The target is an esterase from Actinomycetota.

Target sequence: MTTWMPNGVGGFDDEIGLTYLDVTPDGAKAQLTIDARHLQPHGIVHGGVYCAIVESVASMSAAAWLQTKGAGSNVVGVNNNTDFLRAITAGMVTAVSTPIHRGRRQQIWLIEITDTNDKLVARGQVRLQNLPTEA

Starting minibinder sequence: SERERLVRRLERLARAVVREQRLRRHASADLRRRFAQLRFLVFVALRLAKSVDPDDPEAIEILERSAAEYERELERLKRQ

Here is the predicted structure of the unmutated complex.
């Protein structure tokens, strides 16, 4: 039986329901449908959910860029600064990344999260450390 | 096409990595981490393969080398 999830990276991303629509060396697009798992006690989306989306999309984008340079390269996030700009309670959010800096040792990516009306809900910037290939 | 074959190869690899990861959910922290890292890299490669220009042989070749490397890593991890 091969019912395992082919579209997921596993771990926390799967637990929150984050899925990717597109991944290129120059940016990624992901979506997440809000449900009860994502709400803080008063019924709006927990800011930590946006931080997780921002972190995941930045890591995916940075890894995709590095894989155009060679196999086995990965990244680790070293700073995540995310602003929460609009309270929402339901619906689907879309995250889109753009590169700010893609250097030899570090990358910086901007992630914008919008609701179904293209209104900005959260915006984050992540700095990532490029890792050497496994030795 | 070469791109289509690459995508199918990476899809098979992704399923295999997920399957082997699940069989080892109680393994050492280090082994679990290595499977998770491989799963992530294969997923990135698969998504890139779906987005690459099918008429760009250099991009396809880079991803083919990645697929081969990840296949070797999977076999190495399976022996632990």
């Amino acid at each position: 039986m091969t019912t395992w999830m082919p579209n997921g990276v596993g771990g926390f991303d799967d637990e929150i329901g984050l899925t990717y629509l597109d991944v290129t060396p120059d940016g990624a697009k992901a979506q997440l449908t809000i449900d009860a798992r994502h709400l803080q006690p008063h019924g709006i989306v927990h800011g930590g959910v946006y931080c997780a989306i921002v972190e995941s999309v930045a890591s995916m984008s940075a890894a995709a860029w590095l894989q155009t340079k060679g196999a086995g390269s990965n990244v680790v996030g070293v700073n995540n600064n995310t602003d929460f700009l609009r309270a929402i309670t339901a619906g689907m959010v879309t995250a889109v990344s753009t590169p700010i800096h893609r250097g030899r040792r570090q990358q910086i990516w901007l992630i914008e999260i919008t609701d179904t009306n293209d209104k900005l809900v959260a915006r984050g910037q992540v700095r990532l450390q490029n890792l050497p290939t496994e030795a | 096409s070469e791109r289509e074959r690459l995508v199918r190869r990476l899809e098979r690899l992704a399923r295999a990595v997920v399957r082997e990861q699940r069989l080892r959910r109680h393994a050492s922290a280090d082994l679990r981490r290595r499977f998770a890292q491989l799963r992530f890299l294969v997923f990135v490669a698969l998504r890139l393969a779906k987005s690459v220009d099918p008429d760009d042989p250099e991009a396809i070749e880079i991803l083919e080398r990645s697929a081969a490397e990840y296949e070797r890593e999977l076999e190495r991890l399976k022996r632990q």

All structures and binding changes described here were predicted by computer, and none was measured experimentally.

## Round 1: R34K/R39Q/F40L

With R34K/R39Q/F40L in the binder's second helix, computed binding fell sharply, and the variant could not be placed reliably on the target. R34 had made no steady contact, but R39 had hydrogen-bonded to the backbone of target V9 and formed a salt bridge with target D14. F40 had rested against target V9, S59, M60, A63 and N74. Losing the charge or the ring could have been responsible.

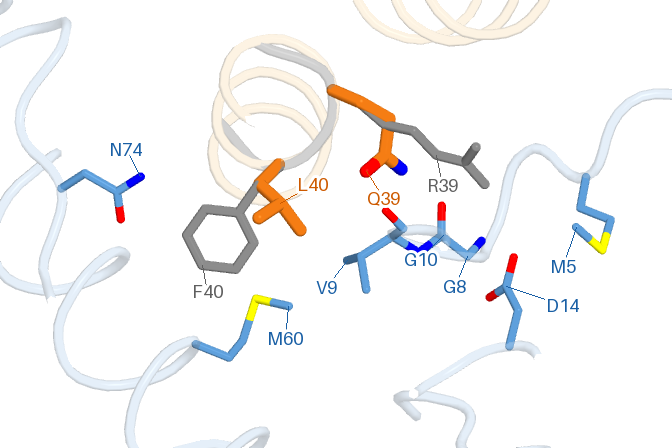
F40L and R39Q laid onto the earlier pose near target V9, D14, M60 and N74, with old side chains gray, new ones orange and target residues blue. The close-ups each come from a single predicted structure, whose polar contacts are dashed; only those that persist from model to model count as bonds in the text.

## Round 2: R22Y/R39M/S66M

R22Y/R39M/S66M was predicted to bind much worse, again without a dependable pose. Binder R22 had only grazed target W4, and S66 had leaned on target A71. Methionine cannot reproduce R39's salt bridge, and that arginine had now been removed in both rounds, making it a suspect.

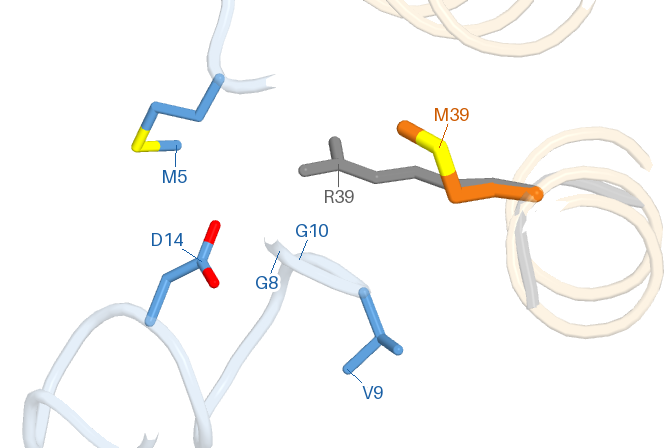
R39M laid onto the earlier pose beside target V9 and D14.

## Round 3: V18I

V18I left computed binding about level, so the starting design remained the template. This first-helix side chain traded target W4 for P6, while binder R39 stopped packing against target V9. The larger hydrophobic residue seemed to shift contacts without adding anything useful.

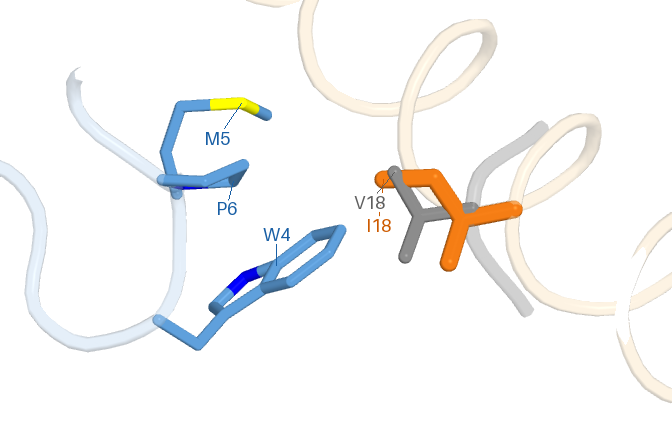
V18I beside target W4, M5 and P6.

## Round 4: F40Y

F40Y alone sent computed binding far down and left the pose uncertain. Tyrosine adds only a hydroxyl to the ring that had sat among target V9, M60 and A63. This largely nonpolar site probably lacked either room or a hydrogen-bond partner for it.

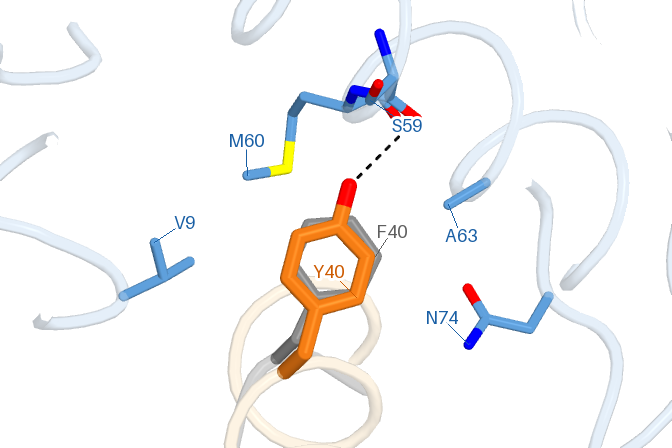
F40Y among target V9, S59, M60, A63 and N74.

## Round 5: A45Y/L48Q/Y70E

A much worse binding prediction followed A45Y/L48Q/Y70E, with no trustworthy placement. Binder A45 had brushed target Q67, L48 had covered target T24, P25 and A64, and Y70 had hydrogen-bonded to target Q67 and the G72 backbone. Crowding at 45, polarity at 48 and shorter reach at 70 were all plausible causes.

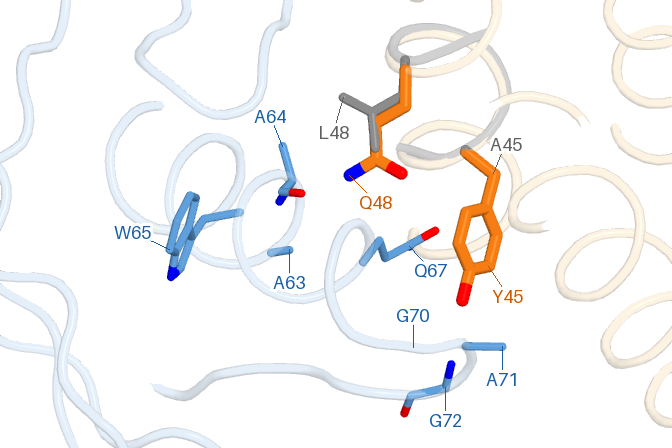
L48Q and A45Y laid onto the earlier pose near target A64 and Q67.

## Round 6: S66R

S66R, in the third helix, was predicted to bind far better and became the template. Serine had simply touched target A71. Arginine hydrogen-bonded to the backbone of target L66, Q67 and G72 and lay against Q67 and G70. Where a helix gives way to a loop, backbone carbonyls are often left free, and arginine's long reach and multiple donors probably suited them.

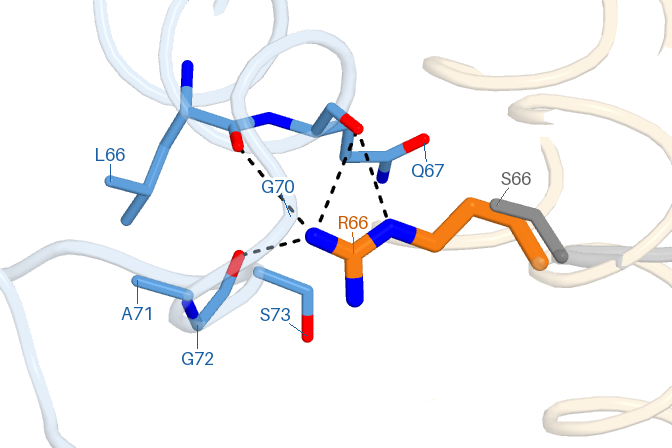
S66R beside target L66, Q67, G70 and G72.

## Round 7: R15Y/Q37N/F40M

Computed binding dropped steeply with R15Y/Q37N/F40M. Binder Y15 kept arginine's contact with target M5 and added W4 and a backbone hydrogen bond to T2, while position 37 still only skimmed target N74. M40 retained target V9 and M60 but lost S59, A63 and N74, and binder S51 lost its bond to the target V23 backbone. Poorer filling of the phenylalanine site was a likely contributor.

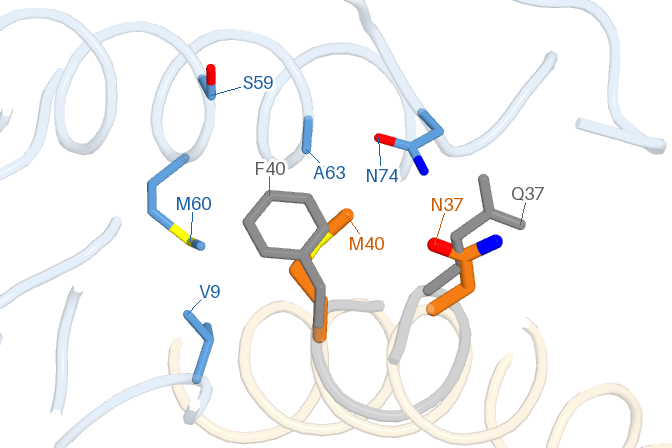
F40M and Q37N near target V9, S59, M60, A63 and N74.

## Round 8: R15E/K50E/R66H

R15E/K50E/R66H was predicted to bind worse than the template. Binder E15 lost the contact with target M5, and position 50 had no steady partner in either form. H66 still bonded to the backbone of target Q67, but no longer to L66 or G72, suggesting that histidine was too short to span the site. Binder Y70 also stopped resting on target Q67.

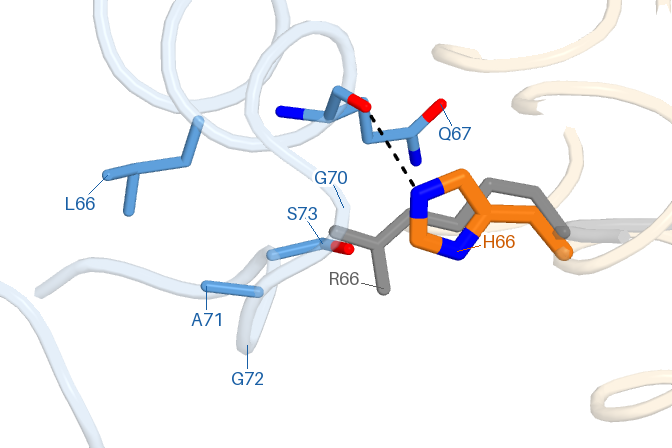
R66H beside target L66, Q67, G70 and G72.

## Round 9: F43P/L48P/E69G

F43P/L48P/E69G lowered computed binding greatly and yielded no reliable pose. Binder F43 had lain across target N7, G8, V9, Y20 and M60, and L48 across target T24, P25, A64 and T68, whereas E69 had no lasting contact. Besides removing hydrophobic surface, the prolines probably disrupted the main binding helix, since proline cannot donate a backbone hydrogen bond.

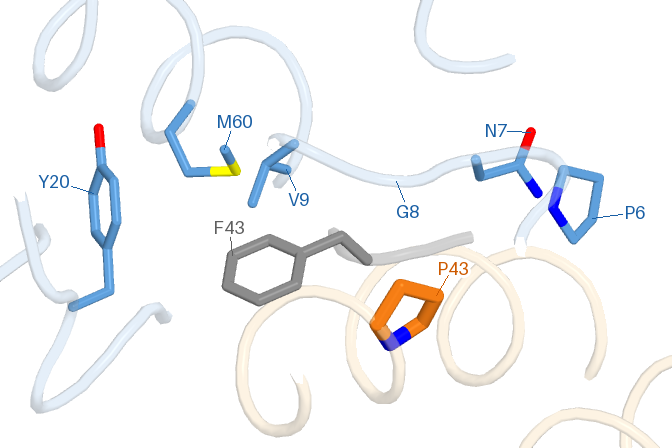
F43P near target G8, V9, Y20 and M60.

## Round 10: R15I

Predicted binding hardly moved with R15I, which was not kept. Isoleucine preserved the contact with target M5 and added W4, so the positive charge at this first-helix position appeared dispensable.

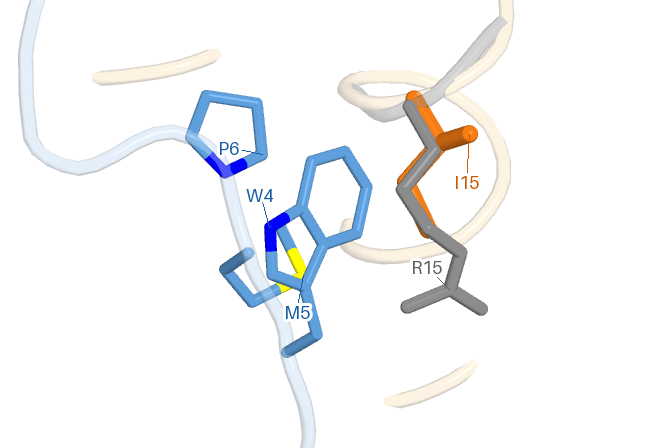
R15I beside target W4 and M5.

## Round 11: R22E/L41N/R47M

Computed binding went up with R22E/L41N/R47M, and all three replacements entered the template. Binder E22 gave up a faint contact with target W4. N41 kept its backbone hydrogen bond to target Q67 and exchanged leucine's packing against S73 and N74 for a hydrogen bond to N74. M47 lay along the target strand at Y20, D22 and V23, where arginine had bonded to the Y20 and L21 backbone.

Binder Q37 also engaged target N74, and L48 reached target Q67. A better polar match at 41 or closer packing at 47 could explain the gain, but neither was tested alone.

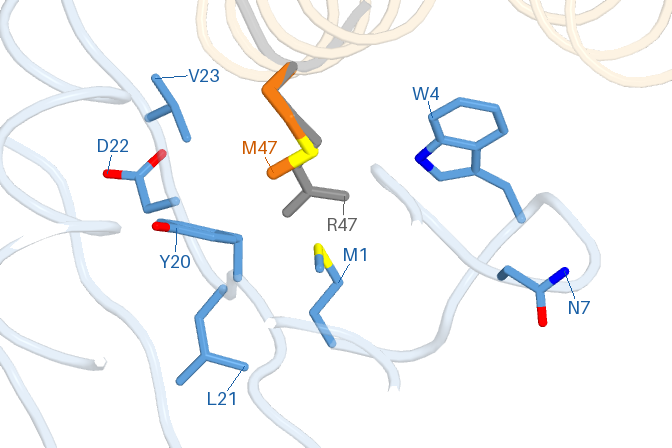
R47M along target Y20, L21, D22 and V23.

## Round 12: A45Q/L46K/R66K

A45Q/L46K/R66K was predicted to bind much worse. Binder Q45 hydrogen-bonded to target Q67, as alanine's backbone had, while K46 lost leucine's contact with target W4. K66 bonded to the target A71 backbone in place of L66, Q67 and G72, hinting that positive charge could not substitute for arginine's broad, branched tip. Binder Q37 also lost target N74, and N41 its backbone bond to Q67.

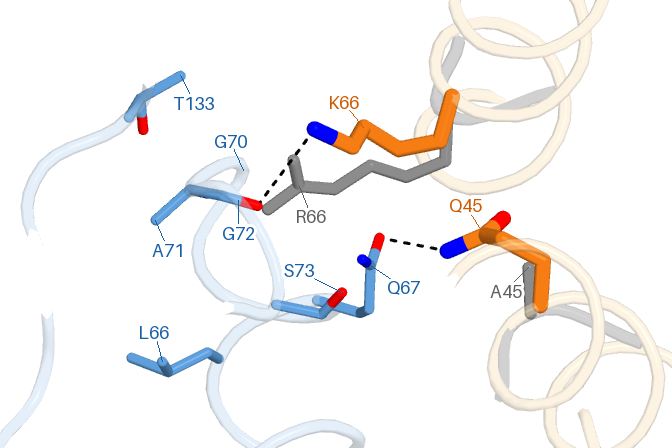
R66K and A45Q near target L66, Q67, A71 and G72.

## Round 13: E2R/F35L/V44P

With E2R/F35L/V44P, computed binding went down. Binder positions 2 and 35 had no steady target contact before or after. P44 kept valine's contacts with target M60 and A64 but lost A63 and Q67. Binder R66 also traded its bonds to target L66 and G72 for one to G70, perhaps because proline distorted the second helix and shifted the fit.

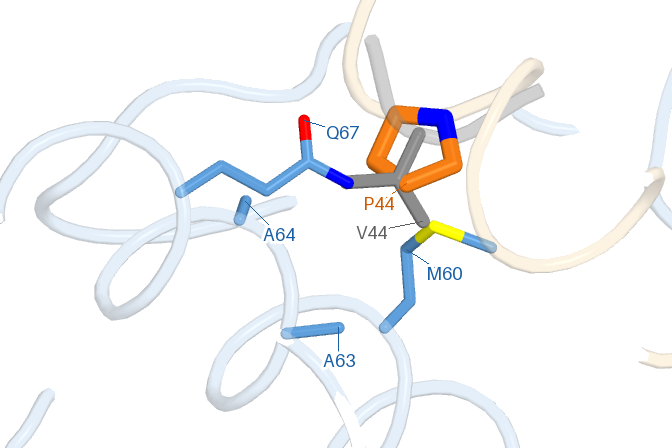
V44P against target M60, A63, A64 and Q67.

## Round 14: F43R/A45M/L48V

A large fall in predicted binding came with F43R/A45M/L48V. Binder R43 bonded to the target G8 backbone and touched V9, but abandoned W4, Y20 and M60. The shorter V48 held target V23 and A64 while losing T24, P25 and Q67, and binder R39 let go of target V9. M45 added packing against target Q67, which apparently did not offset the lost hydrophobic coverage.

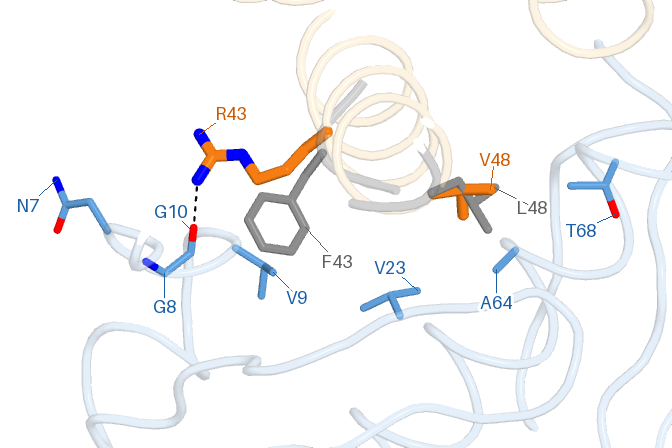
F43R and L48V near target G8, V9, V23 and A64.

## Round 15: Q37F/F43Y/A45E

Q37F/F43Y/A45E was also predicted to bind far worse. Binder F37 touched target N74 and E134 without glutamine's hydrogen bond, and E45 bonded to target Q67. Y43 kept target G8, V9 and M60 but exchanged W4 and Y20 for M5. Binder N41 lost its bond to target N74, and V44 its contact with target M60. The new hydroxyl may have displaced the ring at 43, though its effect was not isolated.

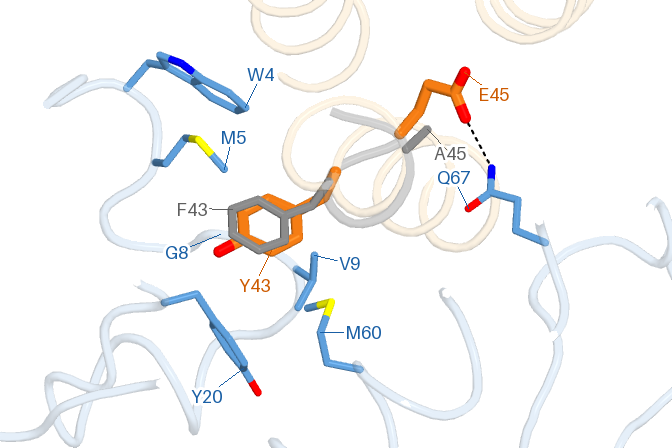
F43Y and A45E near target W4, M5, Y20, M60 and Q67.

## Round 16: N41T/M47R/S51Q

Computed binding declined with N41T/M47R/S51Q. Binder T41 preserved asparagine's bonds to target Q67 and N74, and Q51 kept the bond to the target V23 backbone while adding one to D22. The restored R47 left target Y20 and D22 for P6 and N7, retaining V23. Binder Q37 lost target N74 and L48 lost target Q67, reversing gains from round 11. This was consistent with methionine suiting the strand better, without proving it.

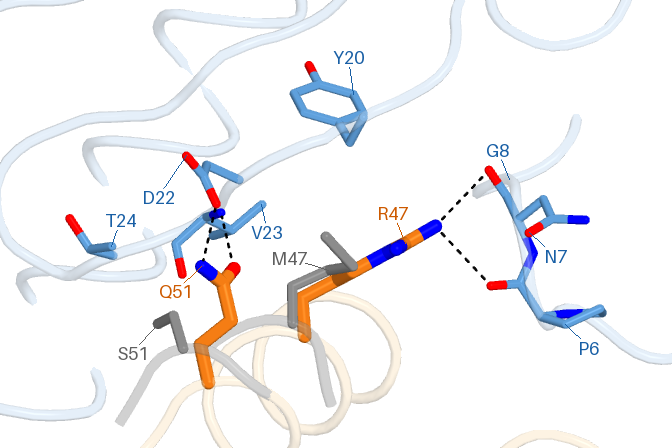
M47R and S51Q near target P6, N7, Y20, D22 and V23.

## Round 17: A45G/S51D/Y70N

A45G/S51D/Y70N was predicted to bind worse. Binder G45 lost the backbone bond to target Q67, and N70 lost tyrosine's bonds to target Q67 and S73. D51 gave up the bond to the target V23 backbone and placed a negative charge near target D22. Repulsion and the missing bonds may both have contributed.

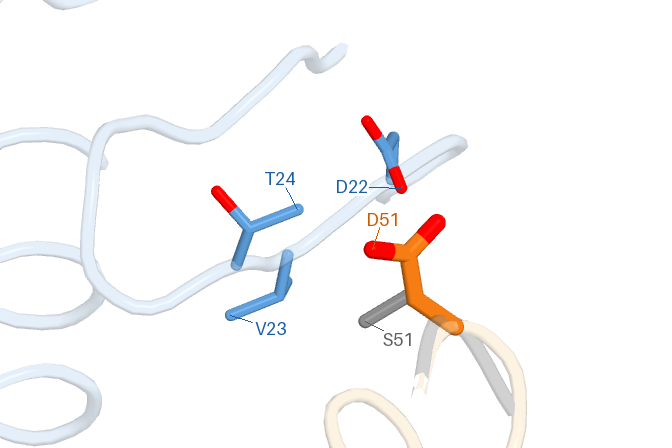
S51D beside target D22, V23 and T24.

## Round 18: R19E

R19E made no appreciable difference to computed binding and was not carried forward. Neither residue at this first-helix position contacted the target steadily, which probably explains why reversing the charge mattered so little.

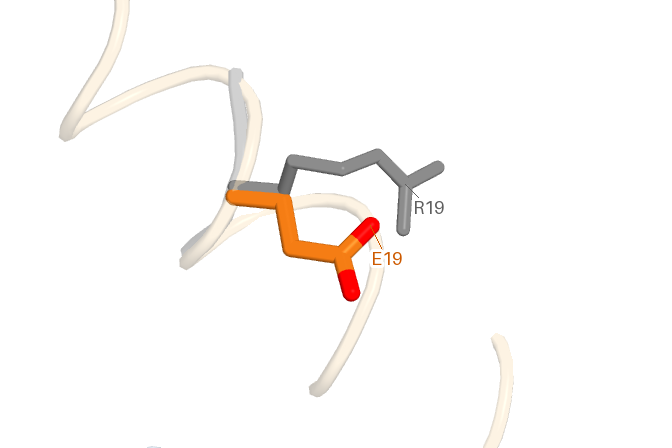
R19E, with no target residue close enough to be drawn.

## Round 19: Q37V

Predicted binding stayed about the same with Q37V, and the template was retained. Valine only grazed target N74, to which glutamine had hydrogen-bonded. That bond therefore seemed to contribute little and was unlikely to explain the gain in round 11.

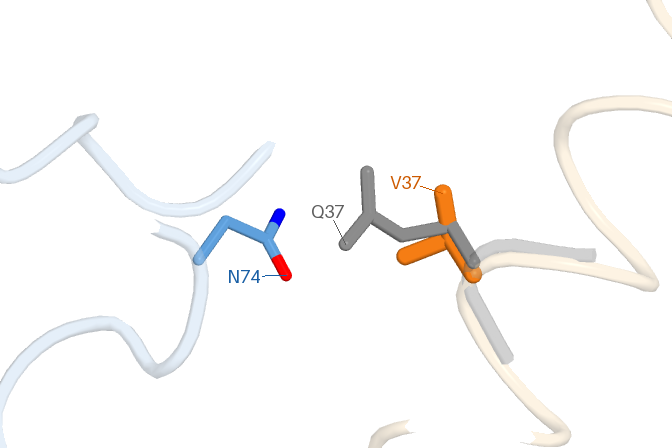
Q37V beside target N74.

## The final design

The best design was the round 11 template, R22E/L41N/R47M/S66R relative to the start. It had a confidently modelled interface and was predicted to bind far better than the starting design.

Final sequence: SERERLVRRLERLARAVVREQELRRHASADLRRRFAQLRFNVFVALMLAKSVDPDDPEAIEILERRAAEYERELERLKRQ

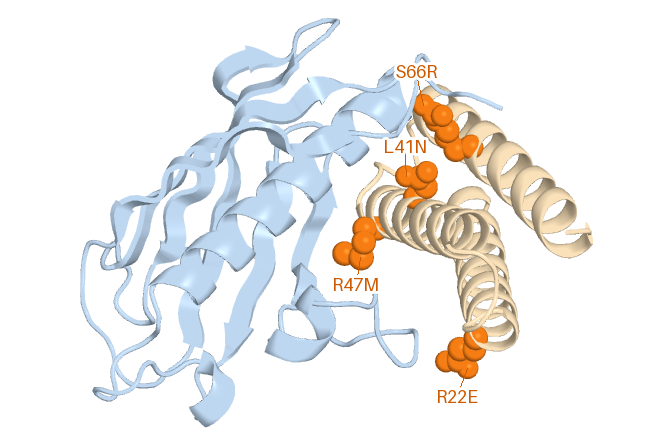
The final complex, with the target pale blue, the binder pale orange and side chains that differ from the start shown as orange spheres.

## What the predictions favor

The predictions favored a hydrophobic face on the binder's second helix. F40 and F43 covered the area around target V9 and M60, V44 met the target helix from M60 to Q67, and M47 and L48 extended the cover along the target's Y20–P25 stretch. Phenylalanine at 40 had the most direct support, since even tyrosine was predicted to be much worse.

Around that face, the favored groups were hydrogen-bond partners. The clearest was binder R66, reaching the backbone of target L66, Q67 and G72. Binder R39 bonded to the target V9 backbone, N41 to target Q67 and N74, S51 to the target V23 backbone, and Y70 to target Q67 and S73. Binder positions 15, 18, 19 and 37 each tolerated a single replacement.

Beyond F40Y, the warnings came from combined replacements and were less certain. They argued against proline in the second helix, smaller or more polar residues at 40, 43 and 48, bulk at 45, an acid at 51 beside target D22, and removing R39, R66 or Y70.